# Editing a nanobody against horse CD2

The target is the Ig-like V-type domain of T-cell surface antigen CD2 from Equus caballus.

Target sequence: KKNITILGALERDINLDIPAFQMSEHVEDIQWSKGKTKIAKFKNGSMTFQKDKTYEVLKNGTLKIKHLERIHEGTYKVDAYDSDGKNVLEETFHLSLLE

Starting nanobody, numbered sequentially along the chain: QVQLQESGGGLVQAGGSLRLSCAASGSTISSYIVGWYRQAPGKEREFVAAILPDGSTYYADSVKGRFTISRDNAKNTVYLQMNSLKPEDTAVYYCAVFRSSSNYLVYWGQGTQVTVSS

Predicted structure:
Amino acid sequence: KKNITILGALERDINLDIPAFQMSEHVEDIQWSKGKTKIAKFKNGSMTFQKDKTYEVLKNGTLKIKHLERIHEGTYKVDAYDSDGKNVLEETFHLSLLE
Amino acid sequence: QVQLQESGGGLVQAGGSLRLSCAASGSTISSYIVGWYRQAPGKEREFVAAILPDGSTYYADSVKGRFTISRDNAKNTVYLQMNSLKPEDTAVYYCAVFRSSSNYLVYWGQGTQVTVSS
């Protein structure tokens, strides 16, 4: 089920919303990556890492990518973990860009 | 639920033209972002062209000036006119619909083979 394809546009923002996901008190960590590179982390209600200011993790776990450039095209992955360190969610997104 | 059927693929000599059709059923195609993608053997699926509900069109750099996407609302169909075809355009071509509110993919078509011979 998993490879969600999203179509964004250069110079605009995009939200990578996690389908059917609800942030709960049992979710401690959310990590977003692009390819093999970690790009943002959200722990206990606040962002603890962002690769640069274009990446923002919203309170509901959504990754917002601001001011899209061609370098943002590609495959993104989100992992969520509970307080025991168990991976409770994994989704993969493929972002294609319109010019 | 929307469904898509591609047609119009085939074998053509380099420099020739083909027109692909993506006929929609189950929903009105004009309410979606409609994209064409292609996948050559051993490669990942790549974006080719898109048309938005407002009629705006977009193209990958590799096809600009050669391919034209259009929509016929009366026939509930999106077309890809492919001119000046090159062997590098050989691929299975897929149409896809994206929800205009979220830009998320809803449905892939089955695909149609385009083969360009030298």
């Amino acid at each position: 089920k998993k490879n969600i394809t999203i179509l964004g546009a250069l110079e605009r923002d995009i939200n990578l919303d996690i389908p059917a996901f609800q942030m709960s008190e049992h979710v401690e960590d959310i990590q977003w990556s692009k390819g093999k590179t970690k790009i943002a982390k959200f722990k206990n209600g606040s962002m603890t890492f962002q690769k640069d200011k274009t990446y923002e993790v919203l309170k509901n776990g959504t990754l917002k990518i601001k001011h899209l450039e061609r370098i943002h095209e590609g495959t993104y992955k989100v992992d969520a973990y509970d307080s025991d360190g168990k991976n409770v969610l994994e989704e993969t997104f493929h972002l294609s860009l319109l010019e | 639920q929307v469904q898509l059927q591609e047609s119009g693929g085939g074998l053509v000599q380099a420099g020739g033209s083909l027109r692909l059709s993506c006929a929609a059923s189950g929903s009105t195609i004009s309410s979606y972002i409609v994209g064409w993608y292609r996948q050559a053997p051993g490669k990942e699926r790549e974006f080719v062209a898109a048309i938005l509900p407002d009629g705006s069109t977009y193209y990958a750099d590799s096809v600009k000036g050669r391919f034209t996407i259009s929509r016929d609302n009366a026939k509930n169909t999106v077309y890809l006119q492919m001119n000046s075809l090159k062997p590098e355009d050989t691929a299975v071509y897929y149409c896809a619909v994206f929800r205009s509110s979220s830009n998320y993919l809803v449905y892939w078509g089955q695909g149609t083979q385009v083969t360009v011979s030298s």

All structures and effects on binding are computed predictions, not measurements.

## Step 1. L52->A + Y104->L

Predicted binding after L52->A + Y104->L is weaker. The edits shorten a side chain in the binder's CDR2 loop and remove an aromatic ring from CDR3. Neither design has a reliable placement on the target, so contacts cannot explain the difference. The starting design remains the parent sequence, the best so far.

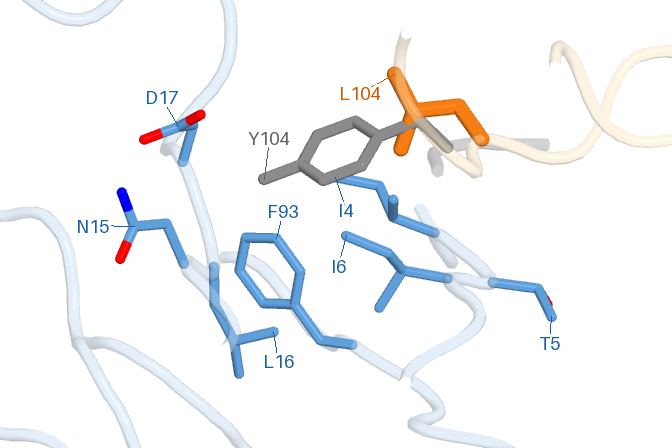
Binder edit Y104->L near target I4, I6 and F93, with the old side chain gray, the new one orange and target residues blue. The close-ups each come from a single predicted structure, whose polar contacts are dashed; the discussion ignores those that don't recur across predictions.

## Step 2. Y58->S + Y104->F

Our calculations indicate that Y58->S + Y104->F disfavors complex formation. CDR2 loses a ring, while CDR3 loses only a hydroxyl. Both binding geometries are uncertain, and the two effects cannot be separated. Neither edit is kept.

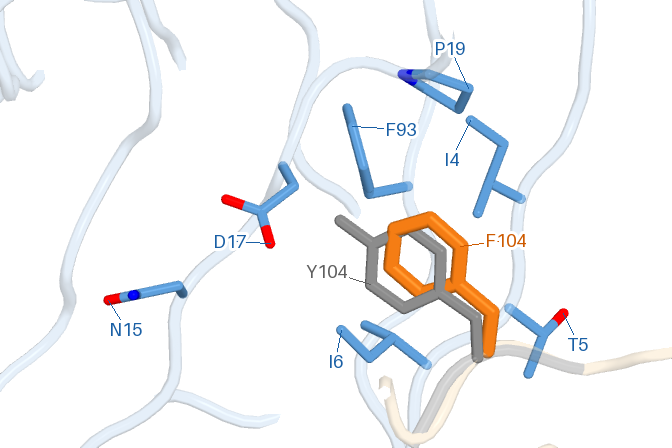
Binder edit Y104->F near target I4, I6, P19 and F93.

## Step 3. F98->I

If the binder undergoes F98->I, its complex is expected to form less readily. A branched aliphatic side chain apparently cannot replace this CDR3 ring, although there are no dependable contacts to show why. The parent sequence keeps F98.

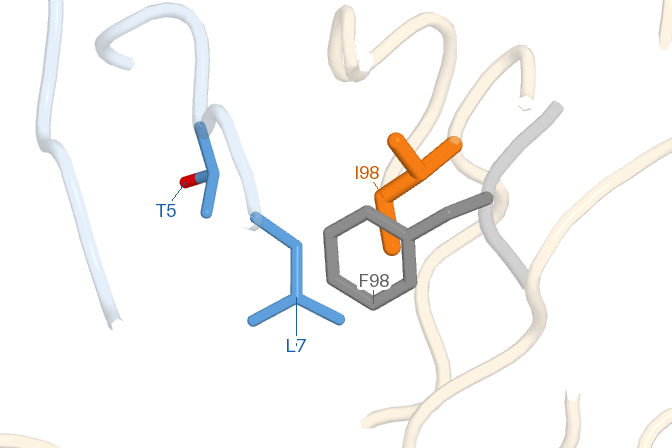
Binder edit F98->I near target T5 and L7.

## Step 4. Y59->R + Y104->D + L105->I

In modelled binding, the Y59->R + Y104->D + L105->I variant is impaired. Charged residues replace tyrosines in CDR2 and CDR3, and a CDR3 leucine becomes its beta-branched isomer. The binder's placement stays unresolved, leaving the cause open, and the edits are dropped.

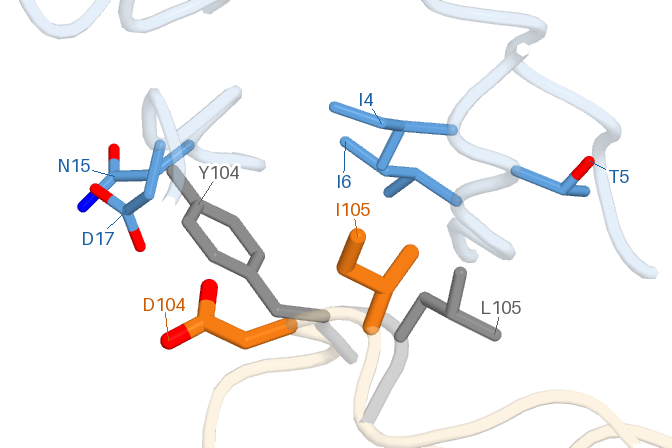
Binder edits Y104->D + L105->I near target I4, T5 and I6, with the old binder superposed on the new pose.

## Step 5. I33->L + F98->M

For I33->L + F98->M, the computed effect on binding is unfavorable. Both positions, in CDR1 and CDR3 respectively, stay hydrophobic but change shape. No trustworthy complex is available to interpret, and the parent sequence stands.

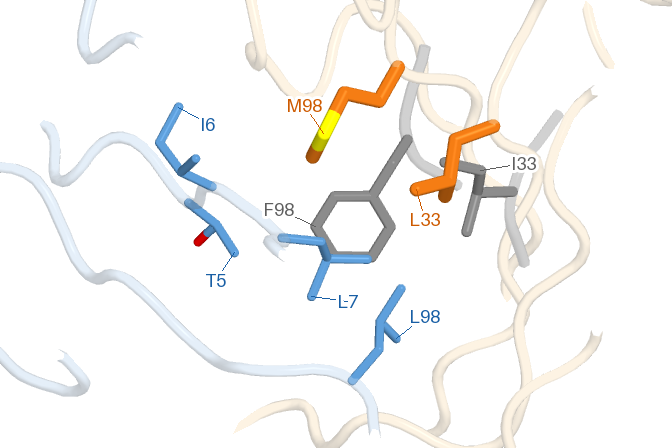
Binder edits I33->L + F98->M near target T5, L7 and L98.

## Step 6. L52->F

Predicted binding after L52->F is stronger. The binder now takes a well-defined position, with F52 in CDR2 resting against target R12 and L98. The larger, flat ring plausibly covers the leucine and the arginine's aliphatic stem better than its predecessor can. F52 enters the parent sequence.

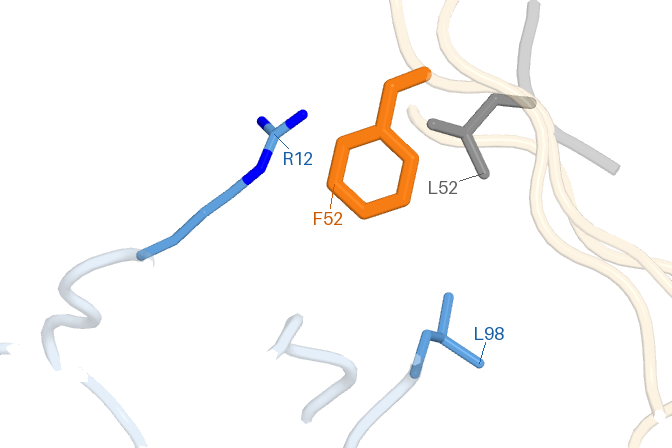
Binder edit L52->F near target R12 and L98.

## Step 7. F98->V + Y104->E

Our calculations indicate that F98->V + Y104->E strongly disfavors complex formation. In the parent sequence, binder F98 lies against target L7, and binder Y104 against target I4 and I6. The variant has no reliable placement. Valine may be too short, and glutamate too polar, for this hydrophobic strand. Both edits are discarded.

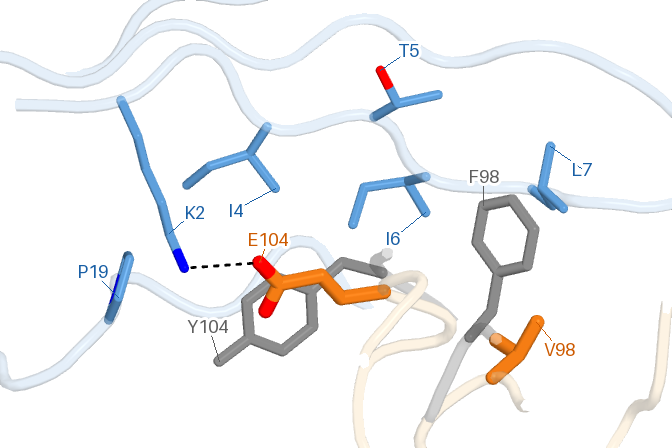
Binder edits F98->V + Y104->E near target I4, I6 and L7.

## Step 8. I33->S + N103->L

With I33->S + N103->L, the complex is expected to form far less readily. Binder I33 only grazes target L7. Binder N103 in CDR3, however, hydrogen-bonds to that residue's backbone through both its main chain and its side chain, and leans on target I14. Leucine cannot make the side-chain bond, which may explain why the pose becomes uncertain, though I33->S could contribute. Neither edit is kept.

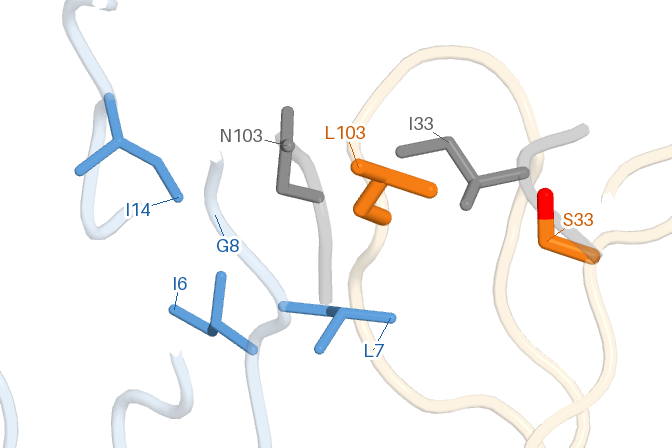
Binder edits I33->S + N103->L near target L7, G8 and I14.

## Step 9. F98->M

In modelled binding, the F98->M variant is severely impaired. Replacing the ring that meets target L7 is enough by itself to lose the defined pose. Methionine is also hydrophobic, so phenylalanine's flat, rigid shape probably matters. F98 stays.

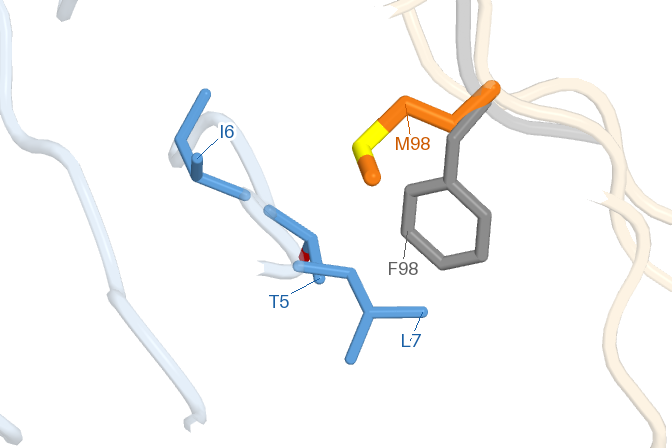
Binder edit F98->M near target T5, I6 and L7, with the variant superposed on the earlier pose.

## Step 10. F98->W + S102->Y

For F98->W + S102->Y, the computed effect on binding is highly unfavorable. Beforehand, binder F98 contacts target L7 and binder S102 contacts target D17; afterwards, the binder cannot be placed with confidence. Both CDR3 side chains grow, suggesting crowding at either site. The parent sequence is retained.

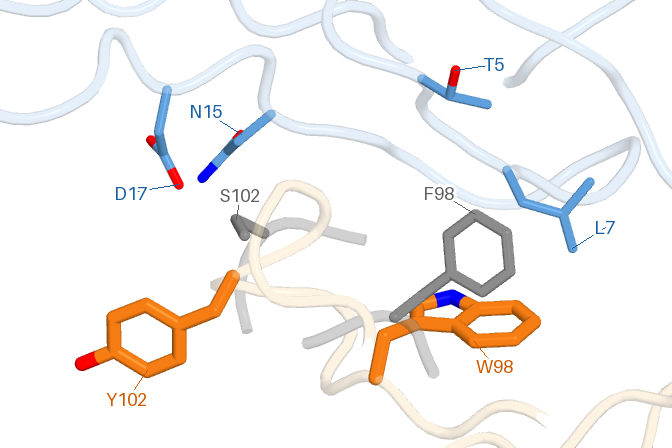
Binder edits F98->W + S102->Y near target L7, N15 and D17.

## Step 11. D54->Q + S56->D

Predicted binding after D54->Q + S56->D is about the same. In CDR2, D54's salt bridge and S56's slight contact with target R12 disappear, and neither replacement engages the target steadily. Binder Y58 also loses its contacts with target A9 and R12, and binder N103 leaves target I14.

Framework contacts appear to compensate: binder Y37 hydrogen-bonds to target S96, binder F47 meets target L7, and binder K64 forms a salt bridge with target E99. Without a clear gain, the edits are not carried forward.

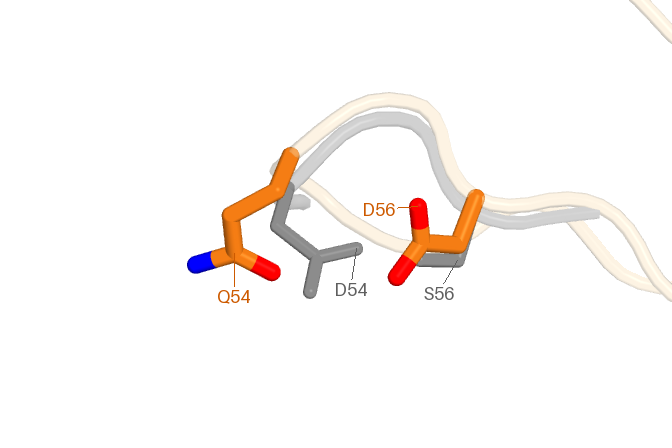
Binder edits D54->Q + S56->D, with the old binder superposed on the new pose and no target residue near enough to draw.

## Step 12. S102->T + Y104->F

Our calculations indicate that S102->T + Y104->F favors complex formation. Binder F104 keeps the tyrosine's contacts with target I4 and I6 and adds target D17, P19 and F93. Without the hydroxyl, the ring may settle further into this largely nonpolar patch. Binder T102 only brushes target I6, N15 and D17, whereas serine rests against D17.

Both edits join the parent sequence, though their contributions are not isolated. Y104->F also occurs in step 2, where the loss may reflect Y58->S or the absence of F52.

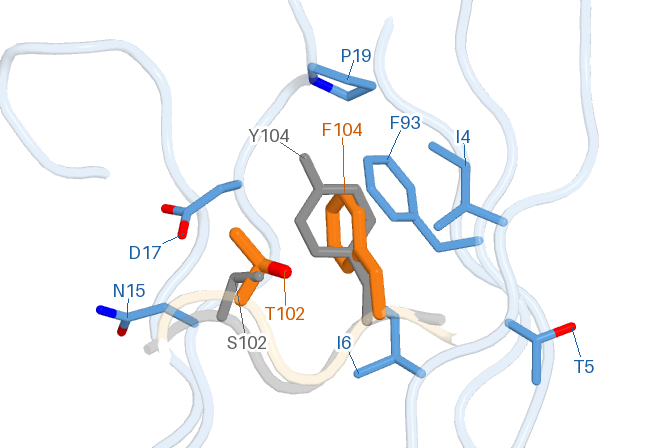
Binder edits S102->T + Y104->F near target I4, I6, D17, P19 and F93.

## Step 13. Y58->F

If the binder undergoes Y58->F, its complex is expected to form more readily. The CDR2 ring still lies against target A9, L98 and E99, but the hydrogen bond to target R12 is gone. The contacts alone do not explain the gain; perhaps that bond does not repay the cost of stripping water from the hydroxyl. F58 is kept.

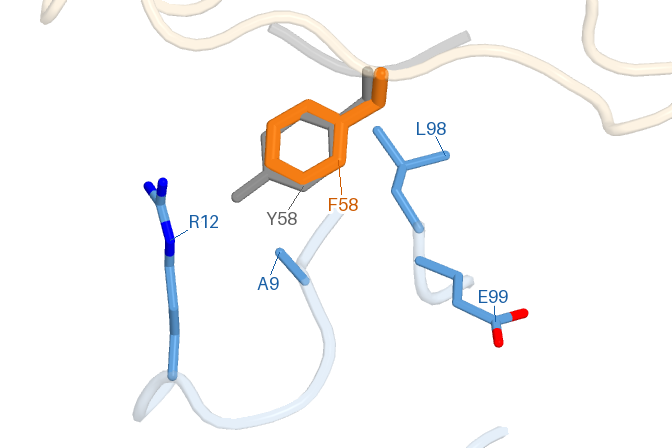
Binder edit Y58->F near target A9, R12, L98 and E99.

## Step 14. I33->Y + A50->F

In modelled binding, the I33->Y + A50->F variant is greatly impaired. Binder I33 in CDR1 and A50 in CDR2 lightly touch target L7 and L98, respectively. With rings at both positions, no dependable pose remains, so these light contacts may not signal room for much more bulk. The edits are dropped.

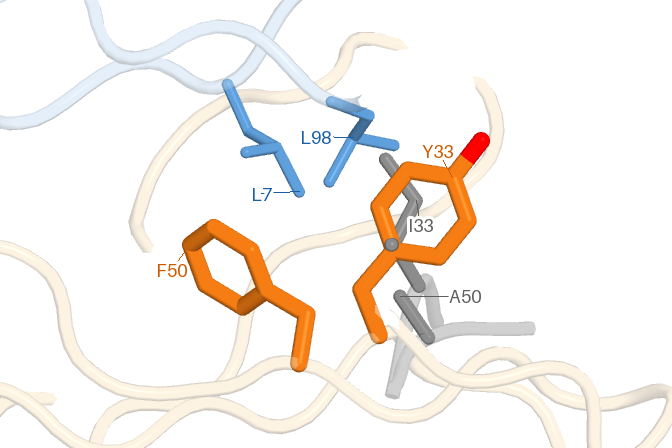
Binder edits I33->Y + A50->F near target L7 and L98.

## Step 15. R99->D + S100->G + S101->H

For R99->D + S100->G + S101->H, the computed effect on binding is favorable. Of the old CDR3 residues, only S101 touches the target, faintly at D17, and none of the new ones makes a lasting contact. Direct contacts therefore do not explain the result. Glycine's flexibility or the altered charge might help the loop adopt its bound shape. All three edits enter the parent sequence.

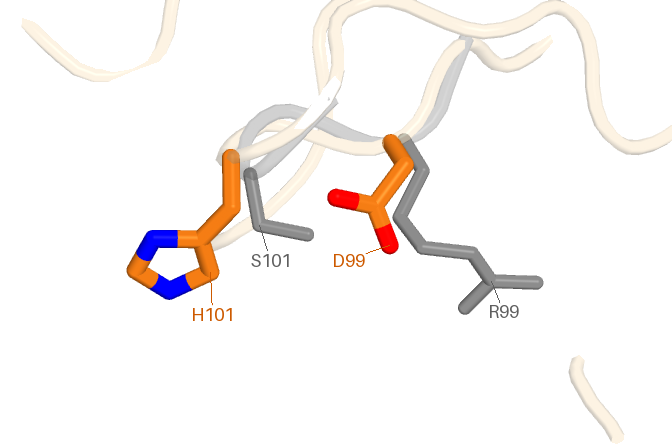
Binder edits R99->D + S101->H, with no target residue near enough to draw.

## Step 16. F58->M + F98->L + N103->H

Predicted binding after F58->M + F98->L + N103->H is much weaker, and the placement becomes unreliable. The edits remove the ring facing target A9, L98 and E99, the ring on target L7, and the amide bonded to that leucine's backbone. Any of these losses could be responsible. None of the edits is kept.

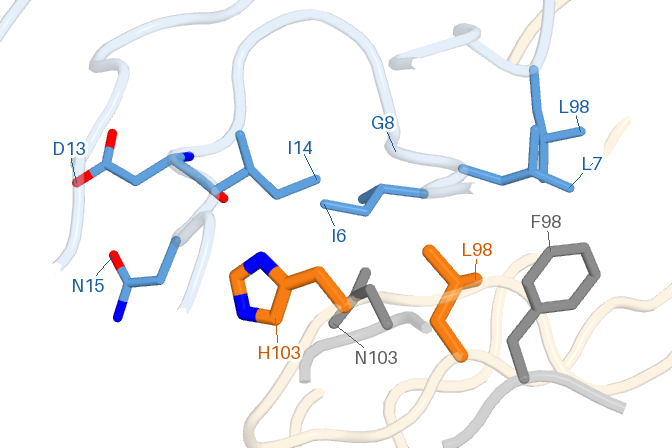
Binder edits F98->L + N103->H near target L7, G8 and I14.

## Final design and interface preferences

The best design carries L52->F + Y58->F + R99->D + S100->G + S101->H + S102->T + Y104->F. Its predicted binding is far better than that of the starting nanobody, and its interface is modelled with confidence.

Final sequence: QVQLQESGGGLVQAGGSLRLSCAASGSTISSYIVGWYRQAPGKEREFVAAIFPDGSTFYADSVKGRFTISRDNAKNTVYLQMNSLKPEDTAVYYCAVFDGHTNFLVYWGQGTQVTVSS

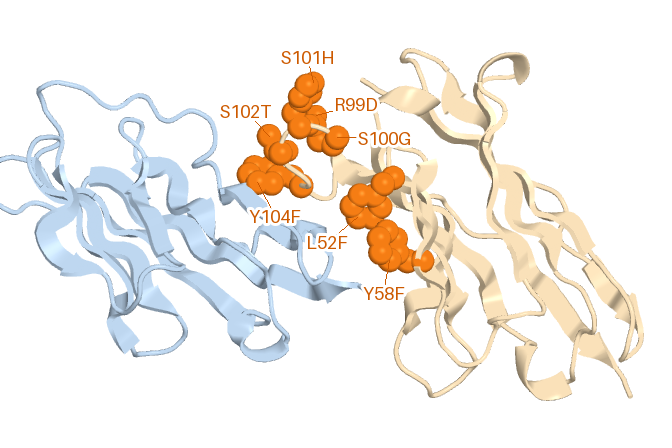
The whole final complex, with the target pale blue, the binder pale orange and side chains that differ from the start as orange spheres.

The predictions favor a CDR3 that pairs with the target strand running from I4 to A9. Binder N103 and L105 make main-chain hydrogen bonds to target L7 and T5, respectively, and the asparagine side chain adds its own bond. Phenylalanine is favored at binder position 98, against target L7, and at position 104, against target I4, I6, P19 and F93.

Around target L98, the predictions favor nonpolar rings: binder F47 from the framework, with F52 and F58 from CDR2, the latter two each supported by a single edit. Beside them, binder D54 forms a salt bridge and S56 a hydrogen bond with target R12, although this pair appears replaceable when other contacts compensate. Binder positions 99 to 101 make no steady contact and tolerate change.

The predictions argue most clearly against replacing binder F98, even with another hydrophobic residue. With less certainty, because the edits come in combination, they also discourage replacing binder N103, placing acidic or aliphatic residues at position 104, and adding bulky rings at positions 33, 50 or 102.